Engineer: The target is a cytoplasmic protein from Salmonella enterica.

Target sequence: MCRGLQEQGDDLTLPRAIDYYATLPTEVAARDLAQDIAALPYGITLVSIRMNDPQQGFMASFISTDAPQQWHMTEITCQLTDLAEKHGGSFDGWGAPVVQA

Starting nanobody sequence: QVQLQESGGGLVQAGGSLTLSCAVSGLTVRDATVGWFRQAPGKEREFVAAINALGGRTYYTDSVKGRFTISRDNAKNTVFLQMNSLKPEDTAVYYCAATGREFEGRRWHESWFDYWGQGTQVTVSS

A model of the two together, with the target as the first chain:
């Protein structure tokens, strides 16, 4: 599932902090995912891995500074989805602040 | 200070309808992602629905798709959850939650939301 931000008064060409979230079955899987993501050319780095309550796997969170244009986010999120599934997990979604022009 | 106040909960027969409201102050709902979560007795709080800031896209957990509709009224700074075809398994405390950030995804986490209401009870009798 690859979707971009909806346009309504936001200039998507403006860079902003983007957070990404994935759920992995083990901490090791989350760390292996983080290594694969770090090898991508998007500057996405691991922020944290934490256990979901009550032990529903581990949520890995990542951050980049990027412009969330629809074509770009589709490319990134498709790759993140594939990598998360490679490690037995899922890509949950992403978030960013709204930036007005 | 951001404050969220839910209202509209109550007792309803199975197959019935309710509309929940979330009145927001201290944050403009047009520029916010607002969601509903629910917690049944003895269960974890779970995602129900969200409406995001940009474009007003809506997201629903699978068990409520086609029955619940989230919407917002920017002039009243209020978000609504229309609940139709209610089932006993919809019985829960419903919480409104908000954040000033935009989110896109298929699995929605409580940690994405910064502000929470106190909850409103919905009870669906058989």
């Amino acid at each position: 599932m690859c979707r971009g931000l909806q346009e309504q008064g936001d200039d998507l060409t403006l860079p902003r902090a983007i957070d990404y979230y994935a759920t992995l079955p083990t901490e090791v899987a989350a760390r292996d995912l983080a290594q694969d993501i770090a090898a991508l050319p998007y500057g996405i780095t691991l922020v944290s891995i934490r256990m979901n309550d009550p032990q529903q796997g581990f949520m890995a969170s990542f951050i980049s500074t990027d412009a969330p244009q629809q074509w770009h986010m589709t490319e990134i999120t498709c790759q993140l989805t594939d990598l998360a599934e490679k490690h037995g997990g899922s890509f949950d979604g992403w978030g960013a602040p709204v930036v007005q022009a | 200070q951001v404050q969220l106040q839910e209202s509209g909960g109550g007792l309803v027969q199975a197959g019935g309808s309710l509309t929940l409201s979330c009145a927001v102050s201290g944050l403009t709902v047009r520029d916010a992602t607002v969601g509903w979560f629910r917690q049944a007795p003895g269960k974890e709080r779970e995602f129900v629905a969200a409406i995001n800031a940009l474009g007003g896209r809506t997201y629903y957990t699978d068990s409520v798709k086609g029955r619940f509709t989230i919407s917002r009224d920017n002039a009243k700074n209020t978000v609504f959850l229309q609940m139709n075809s209610l089932k006993p398994e919809d019985t829960a405390v419903y919480y409104c939650a908000a954040t000033g950030r935009e989110f896109e995804g298929r699995r929605w986490h409580e940690s994405w939301f910064d502000y929470w209401g106190q909850g409103t009870q919905v009870t669906v009798s058989s």

All structures here, and all verdicts on whether binding rises, falls or holds, are computed rather than measured.

What happens with aspartate in place of Glu104 and tyrosine in place of His109 in the nanobody's CDR3?

Analyst: Predicted binding is weaker, so the starting sequence remains the working design. Asp104 keeps the backbone hydrogen bond to target Trp94, and Tyr109 adds a hydrogen bond to target Thr23. However, binder Arg107 loses its backbone bond to target Asp92, which may outweigh that gain.

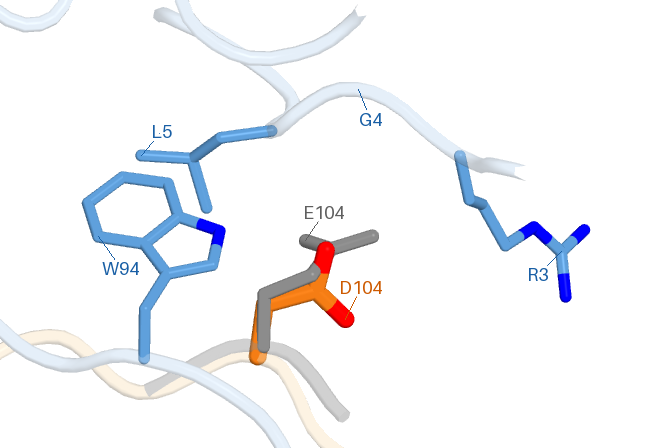
Aspartate in place of Glu104 near target Leu5 and Trp94, with the old side chain gray, the new one orange and target residues blue. The close-ups each come from a single predicted structure, whose polar contacts are dashed; the text counts only contacts that most of the models share.

Engineer: What about tryptophan in place of Arg101 and tyrosine in place of Glu102?

Analyst: This CDR3 pair is predicted to stabilize the complex and enters the working design. Trp101 trades a salt bridge to target Asp19 and a hydrogen bond to target Gly95 for packing against both, and also covers target Ala96 and Pro97. Tyr102 adds packing on target Trp94, while binder Gly100 gains a backbone bond to target Val98. Broad aromatic rings plausibly suit this largely nonpolar strand.

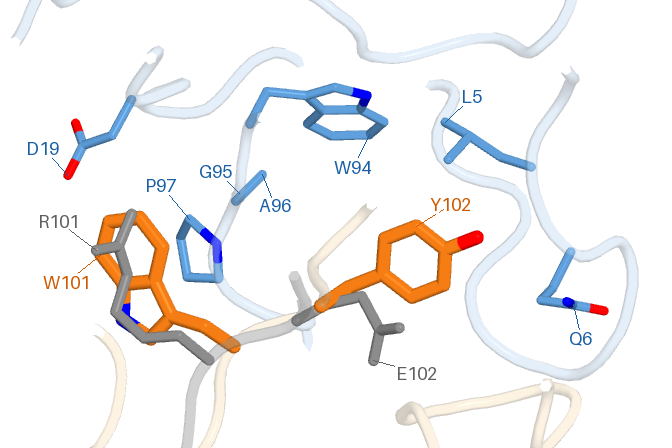
Tryptophan in place of Arg101 and tyrosine in place of Glu102, with target Asp19 and Trp94 through Pro97.

Engineer: And valine in place of Gly100, with lysine in place of His109?

Analyst: They are expected to hurt. Valine preserves the backbone bond to target Val98, and lysine replaces a hydrogen bond to target Asp92 with a salt bridge. Yet binder Arg107 again loses its backbone bond there, and framework Glu44 leaves target Pro54. The new charge pair apparently cannot compensate.

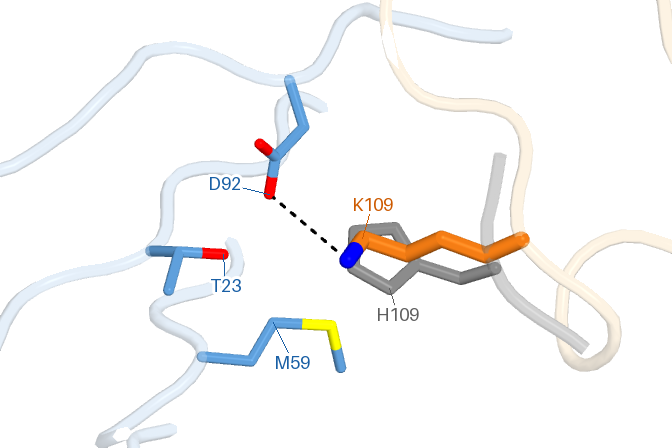
Lysine in place of His109, with target Thr23, Met59 and Asp92.

Engineer: How do tyrosine in place of Trp101 and serine in place of Phe103 fare?

Analyst: They are expected to reduce affinity. Tyr101 retains the strand packing and hydrogen-bonds to target Asp19, but serine hardly reaches target Trp94 and Gly95, where phenylalanine rests. Reduced aromatic surface at either position could be responsible.

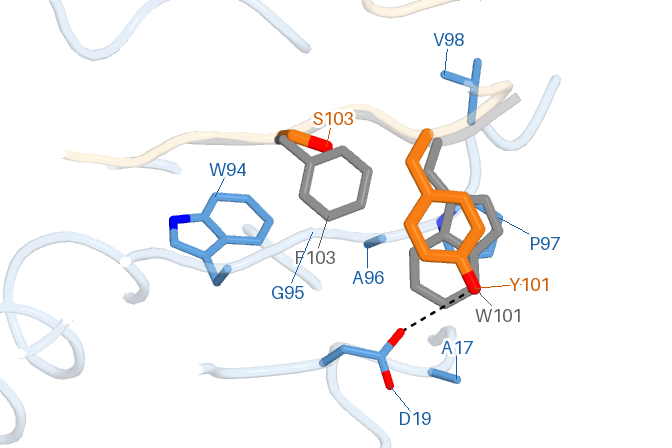
Tyrosine in place of Trp101 and serine in place of Phe103, near target Asp19, Trp94 and Gly95.

Engineer: Suppose a design combines asparagine in place of Asp31, aspartate in place of Gly55, aspartate in place of Glu104 and tyrosine in place of His109?

Analyst: Predicted binding is stronger, and all four carry forward. Asn31 in CDR1 only grazes target Val98, and position 55 in CDR2 still has no steady partner. Tyr109 again bonds to target Thr23, this time without binder Arg107 losing its backbone bond. Since the same CDR3 pair is unfavorable in the starting sequence, its effect may depend on context, or the other two mutations may offset it.

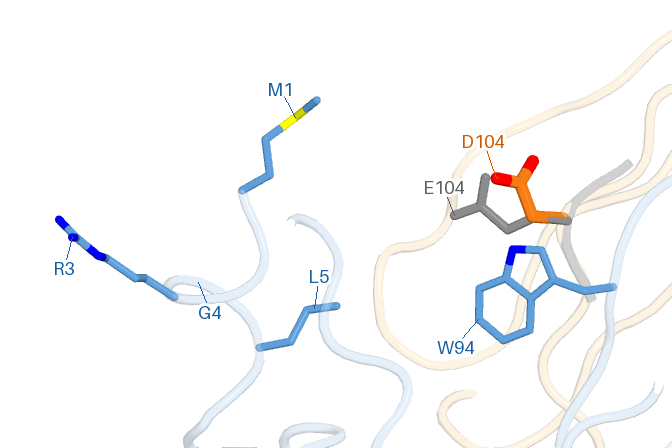
Aspartate in place of Glu104, with target Met1, Leu5 and Trp94.

Engineer: In CDR2, what comes of tyrosine in place of Leu54 and serine in place of Asp55?

Analyst: The pair is predicted to destabilize the complex greatly. Leucine nestles against target Asp10, Leu12 and Val98, whereas tyrosine exchanges target Leu12 for Gln8, giving up a hydrophobic partner. Ser55 merely brushes target Glu7. Framework Glu44 also approaches target Asp53, possibly adding repulsion.

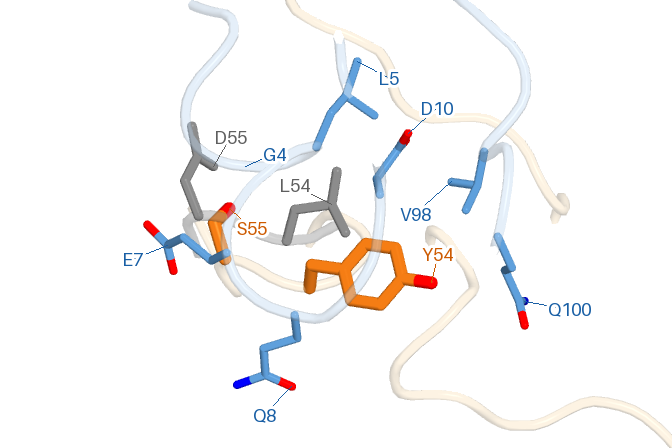
Tyrosine in place of Leu54 and serine in place of Asp55, near target Glu7, Gln8, Asp10 and Val98.

Engineer: What about alanine in place of Arg57 and valine in place of Trp112?

Analyst: Predicted binding is much weaker. CDR2 position 57 has no steady contact either way, but in CDR3, valine nearly loses the packing that tryptophan makes with target Tyr21. The pose shifts, and binder Leu54 leaves target Leu12. The large ring may be an anchor, though its effect is not isolated.

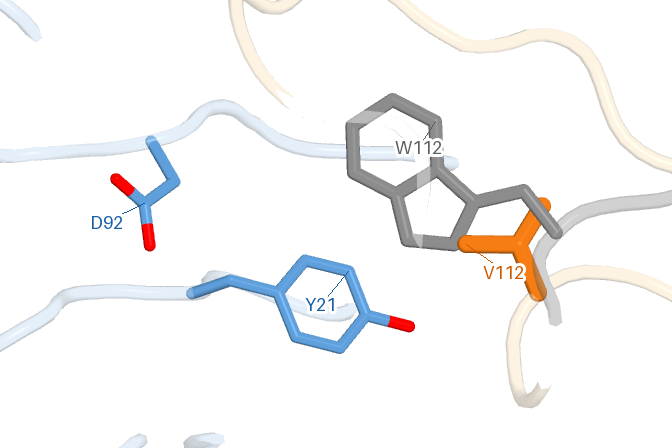
Valine in place of Trp112, with target Tyr21 and Asp92.

Engineer: And threonine in place of Asn52, with arginine in place of Gly100?

Analyst: These are expected to enhance affinity, and both join the working design. The contacts do not explain why: CDR2 position 52 still lacks a steady partner, and position 100 keeps its backbone bond to target Val98. Replacing glycine might stiffen the loop, or positive charge might suit this acidic target.

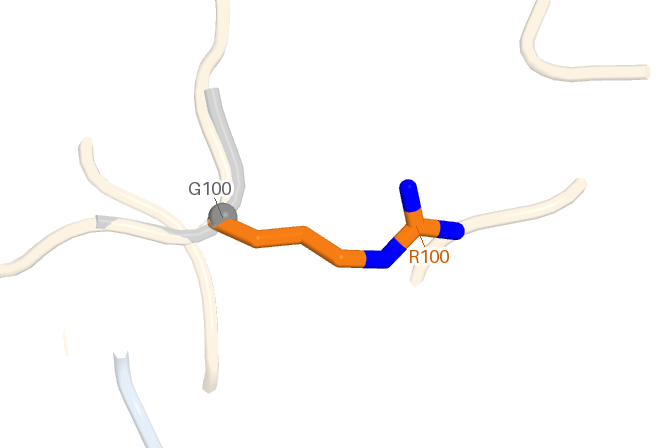
Arginine in place of Gly100, with no target residue close enough to draw.

Engineer: What follows from phenylalanine in place of Arg100 and asparagine in place of Asp104?

Analyst: Together they are expected to hurt. The backbone bonds to target Val98 and Trp94 persist, but binder Asn31 stops packing against target Val98. That loss, or the removal of two charges, may matter.

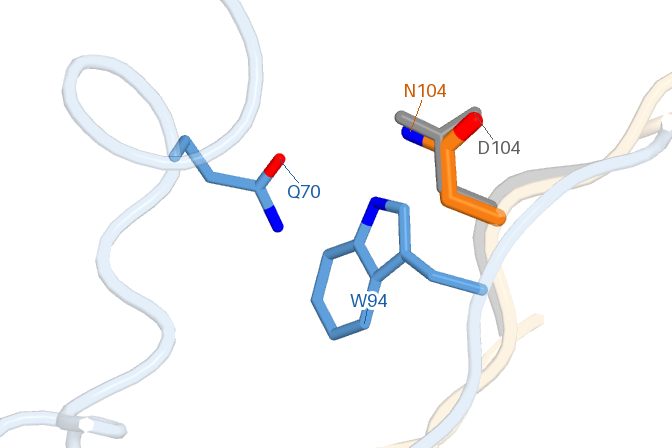
Asparagine in place of Asp104, with target Gln70 and Trp94.

Engineer: How about glycine in place of Asp55 and tyrosine in place of Asp104?

Analyst: This design is expected to reduce affinity sharply. Tyr104 holds on to target Trp94 and adds hydrogen bonds to the backbone of target Gly4 and Leu5. Position 55 moves its faint contact from target Gln70 to Asp10, which binder Leu54 no longer packs against. These changes hardly account for so large a drop.

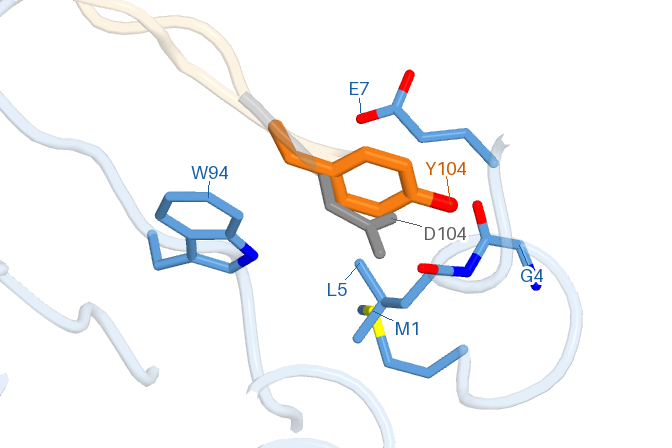
Tyrosine in place of Asp104, near target Gly4, Leu5 and Trp94.

Engineer: Consider threonine in place of Asn31, glutamate in place of Tyr102, tyrosine in place of Phe103 and asparagine in place of Arg107.

Analyst: Predicted binding is far weaker, and the nanobody cannot be placed reliably, so its new contacts are unknown. In the working design, these positions touch target Leu12, Asp92, Trp94, Gly95 and Val98. Disturbing so much together may undermine the fit.

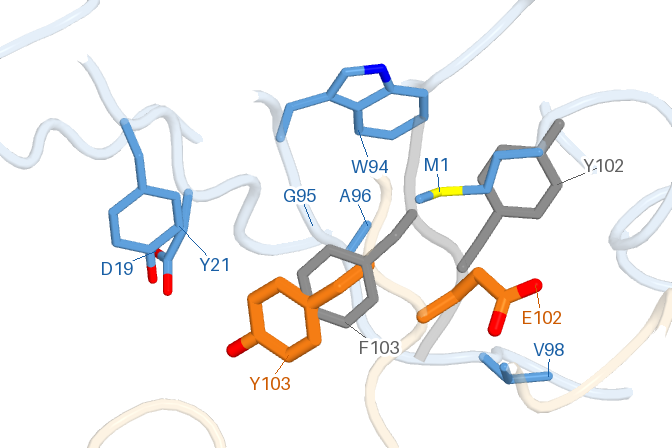
Glutamate in place of Tyr102 and tyrosine in place of Phe103, with target Tyr21, Trp94 and Gly95.

Engineer: What of lysine in place of Arg30, phenylalanine in place of Asn31, valine in place of Leu54 and isoleucine in place of Arg100?

Analyst: The set is predicted to destabilize the complex. In CDR1, Lys30 stays peripheral and Phe31 adds packing on target Gln8 and Gln100. Binder Ile100 keeps its backbone bond. The shorter Val54, however, gives up target Asp10, Leu12 and Val98 for Gln8 alone, a plausible cost.

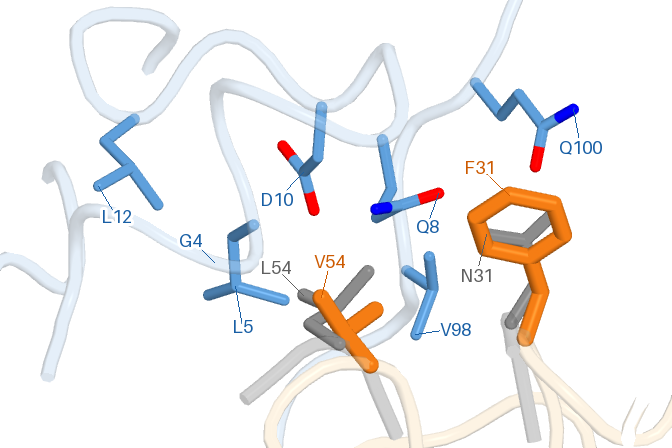
Valine in place of Leu54 and phenylalanine in place of Asn31, near target Gln8, Asp10, Leu12 and Val98.

Engineer: And tyrosine in place of Arg30, histidine in place of Tyr102, methionine in place of Asp104 and lysine in place of Arg107?

Analyst: They are expected to hurt considerably. Tyr30 packs more fully against target Glu7 and Gln8, while Met104 and Lys107 preserve their predecessors' contacts. His102 keeps target Trp94 but loses target Leu12, suggesting that tyrosine's reach matters, although any of the four could contribute.

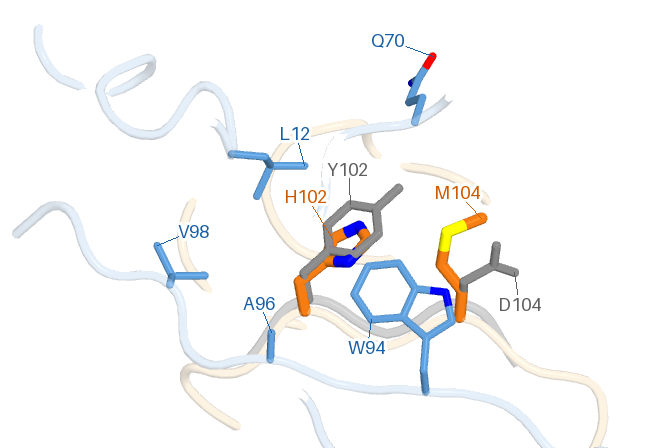
Histidine in place of Tyr102 and methionine in place of Asp104, near target Leu12, Trp94 and Ala96.

Engineer: What happens with glutamate in place of Tyr102 and histidine in place of Tyr109?

Analyst: Predicted binding becomes much weaker. Glu102 retains the backbone bond to target Ala96 but leaves target Leu12 and Trp94 for Met1 and Leu5. His109 still hydrogen-bonds to target Asp92 without packing against it, and binder Asn31 and Leu54 also lose contacts. A carboxylate is probably a poor substitute for a ring against two hydrophobic side chains.

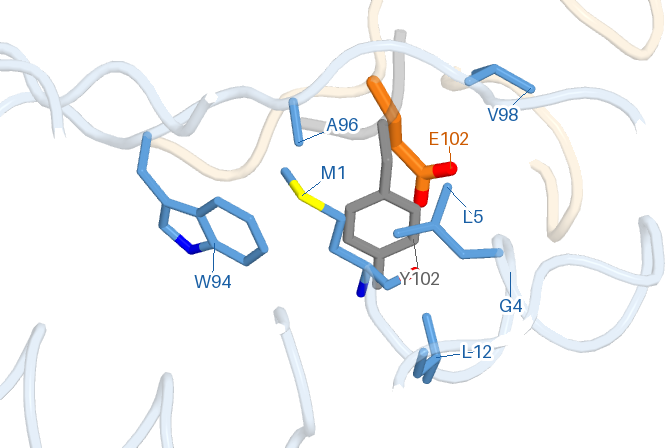
Glutamate in place of Tyr102, with target Met1, Leu5, Leu12 and Trp94.

Engineer: How do leucine in place of Phe103 and serine in place of Asp104 compare?

Analyst: They are expected to reduce affinity. Serine maintains aspartate's contacts with target Trp94, but leucine only skims target Gly95. Because glycine has no side chain, a flat ring may cover its backbone better than branched leucine can.

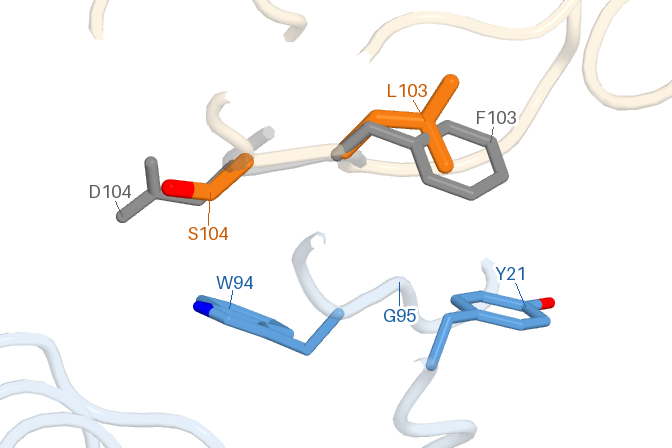
Serine in place of Asp104 and leucine in place of Phe103, near target Tyr21, Trp94 and Gly95.

Engineer: What about tyrosine in place of Leu54 with lysine in place of Arg107?

Analyst: That combination is predicted to destabilize the complex. Lys107 keeps arginine's contacts with target Asp92. Tyr54 gains a hydrogen bond to the backbone of target Val99 but again loses target Leu12, and binder Asn31 slips off target Val98. Leucine's shape seems to suit this patch better.

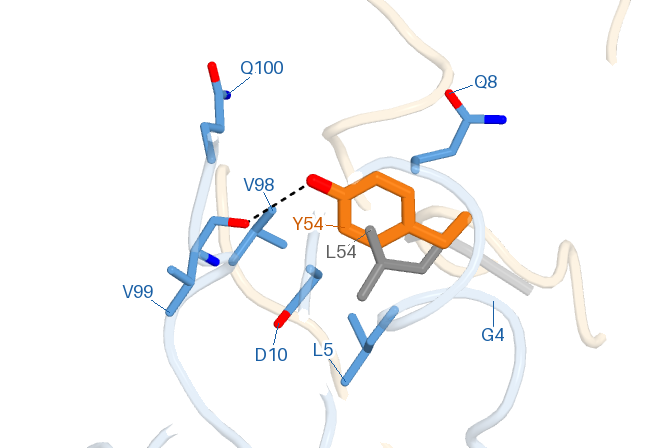
Tyrosine in place of Leu54, near target Asp10, Val98 and Val99.

Engineer: And lysine in place of Arg100, methionine in place of Phe103, threonine in place of Arg107 and histidine in place of Tyr109?

Analyst: These are expected to reduce affinity substantially. Lys100 loses the backbone bond to target Val98, while the other three retain their contacts with target Gly95, Asp92 and Met59. One end of the backbone pairing may be fraying, though that only partly explains the size of the effect.

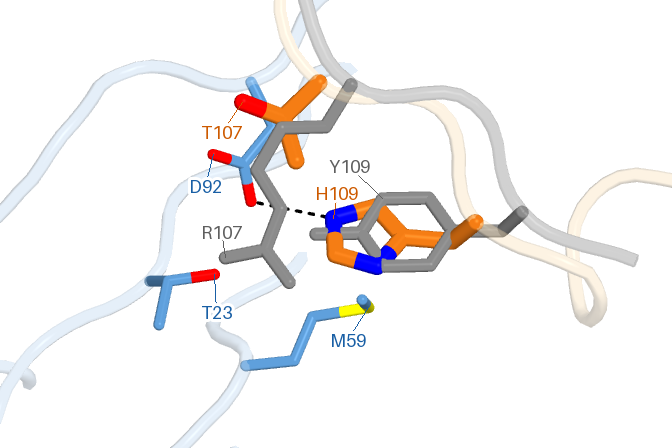
Histidine in place of Tyr109 and threonine in place of Arg107, with target Thr23, Met59 and Asp92.

Engineer: Which design is best overall?

Analyst: It is the working design carrying Asn31, Thr52, Asp55, Arg100, Trp101, Tyr102, Asp104 and Tyr109. Its predicted binding is far stronger than the starting nanobody's, and its interface is modelled with confidence.

Final sequence: QVQLQESGGGLVQAGGSLTLSCAVSGLTVRNATVGWFRQAPGKEREFVAAITALDGRTYYTDSVKGRFTISRDNAKNTVFLQMNSLKPEDTAVYYCAATRWYFDGRRWYESWFDYWGQGTQVTVSS

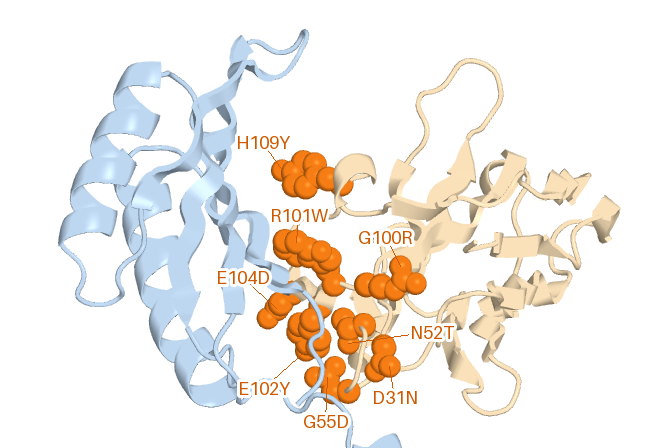
The final complex, with the target pale blue, the binder pale orange and side chains that differ from the start as orange spheres.

Engineer: What does this target want from a binder?

Analyst: The predictions favor a CDR3 lying along the target strand, with backbone hydrogen bonds from binder positions 100, 102 and 104 to target Val98, Ala96 and Trp94, and from binder Arg106 and Arg107 to target Asp92. Around that pairing they favor aromatics: Trp101 over target Asp19 and Gly95 through Pro97, Tyr102 against target Leu12 and Trp94, Phe103 on target Gly95, Tyr109 at target Met59 and Asp92, and Trp112 on target Tyr21. Binder Arg100 and Asp104 are worth keeping, as is Leu54 for its fit against target Leu12 and Val98.

They disfavor shrinking those rings, placing acid at position 102, resizing Leu54, or gaining side-chain bonds at the expense of backbone pairing. Every mutation comes with others, so each single-position preference remains an inference.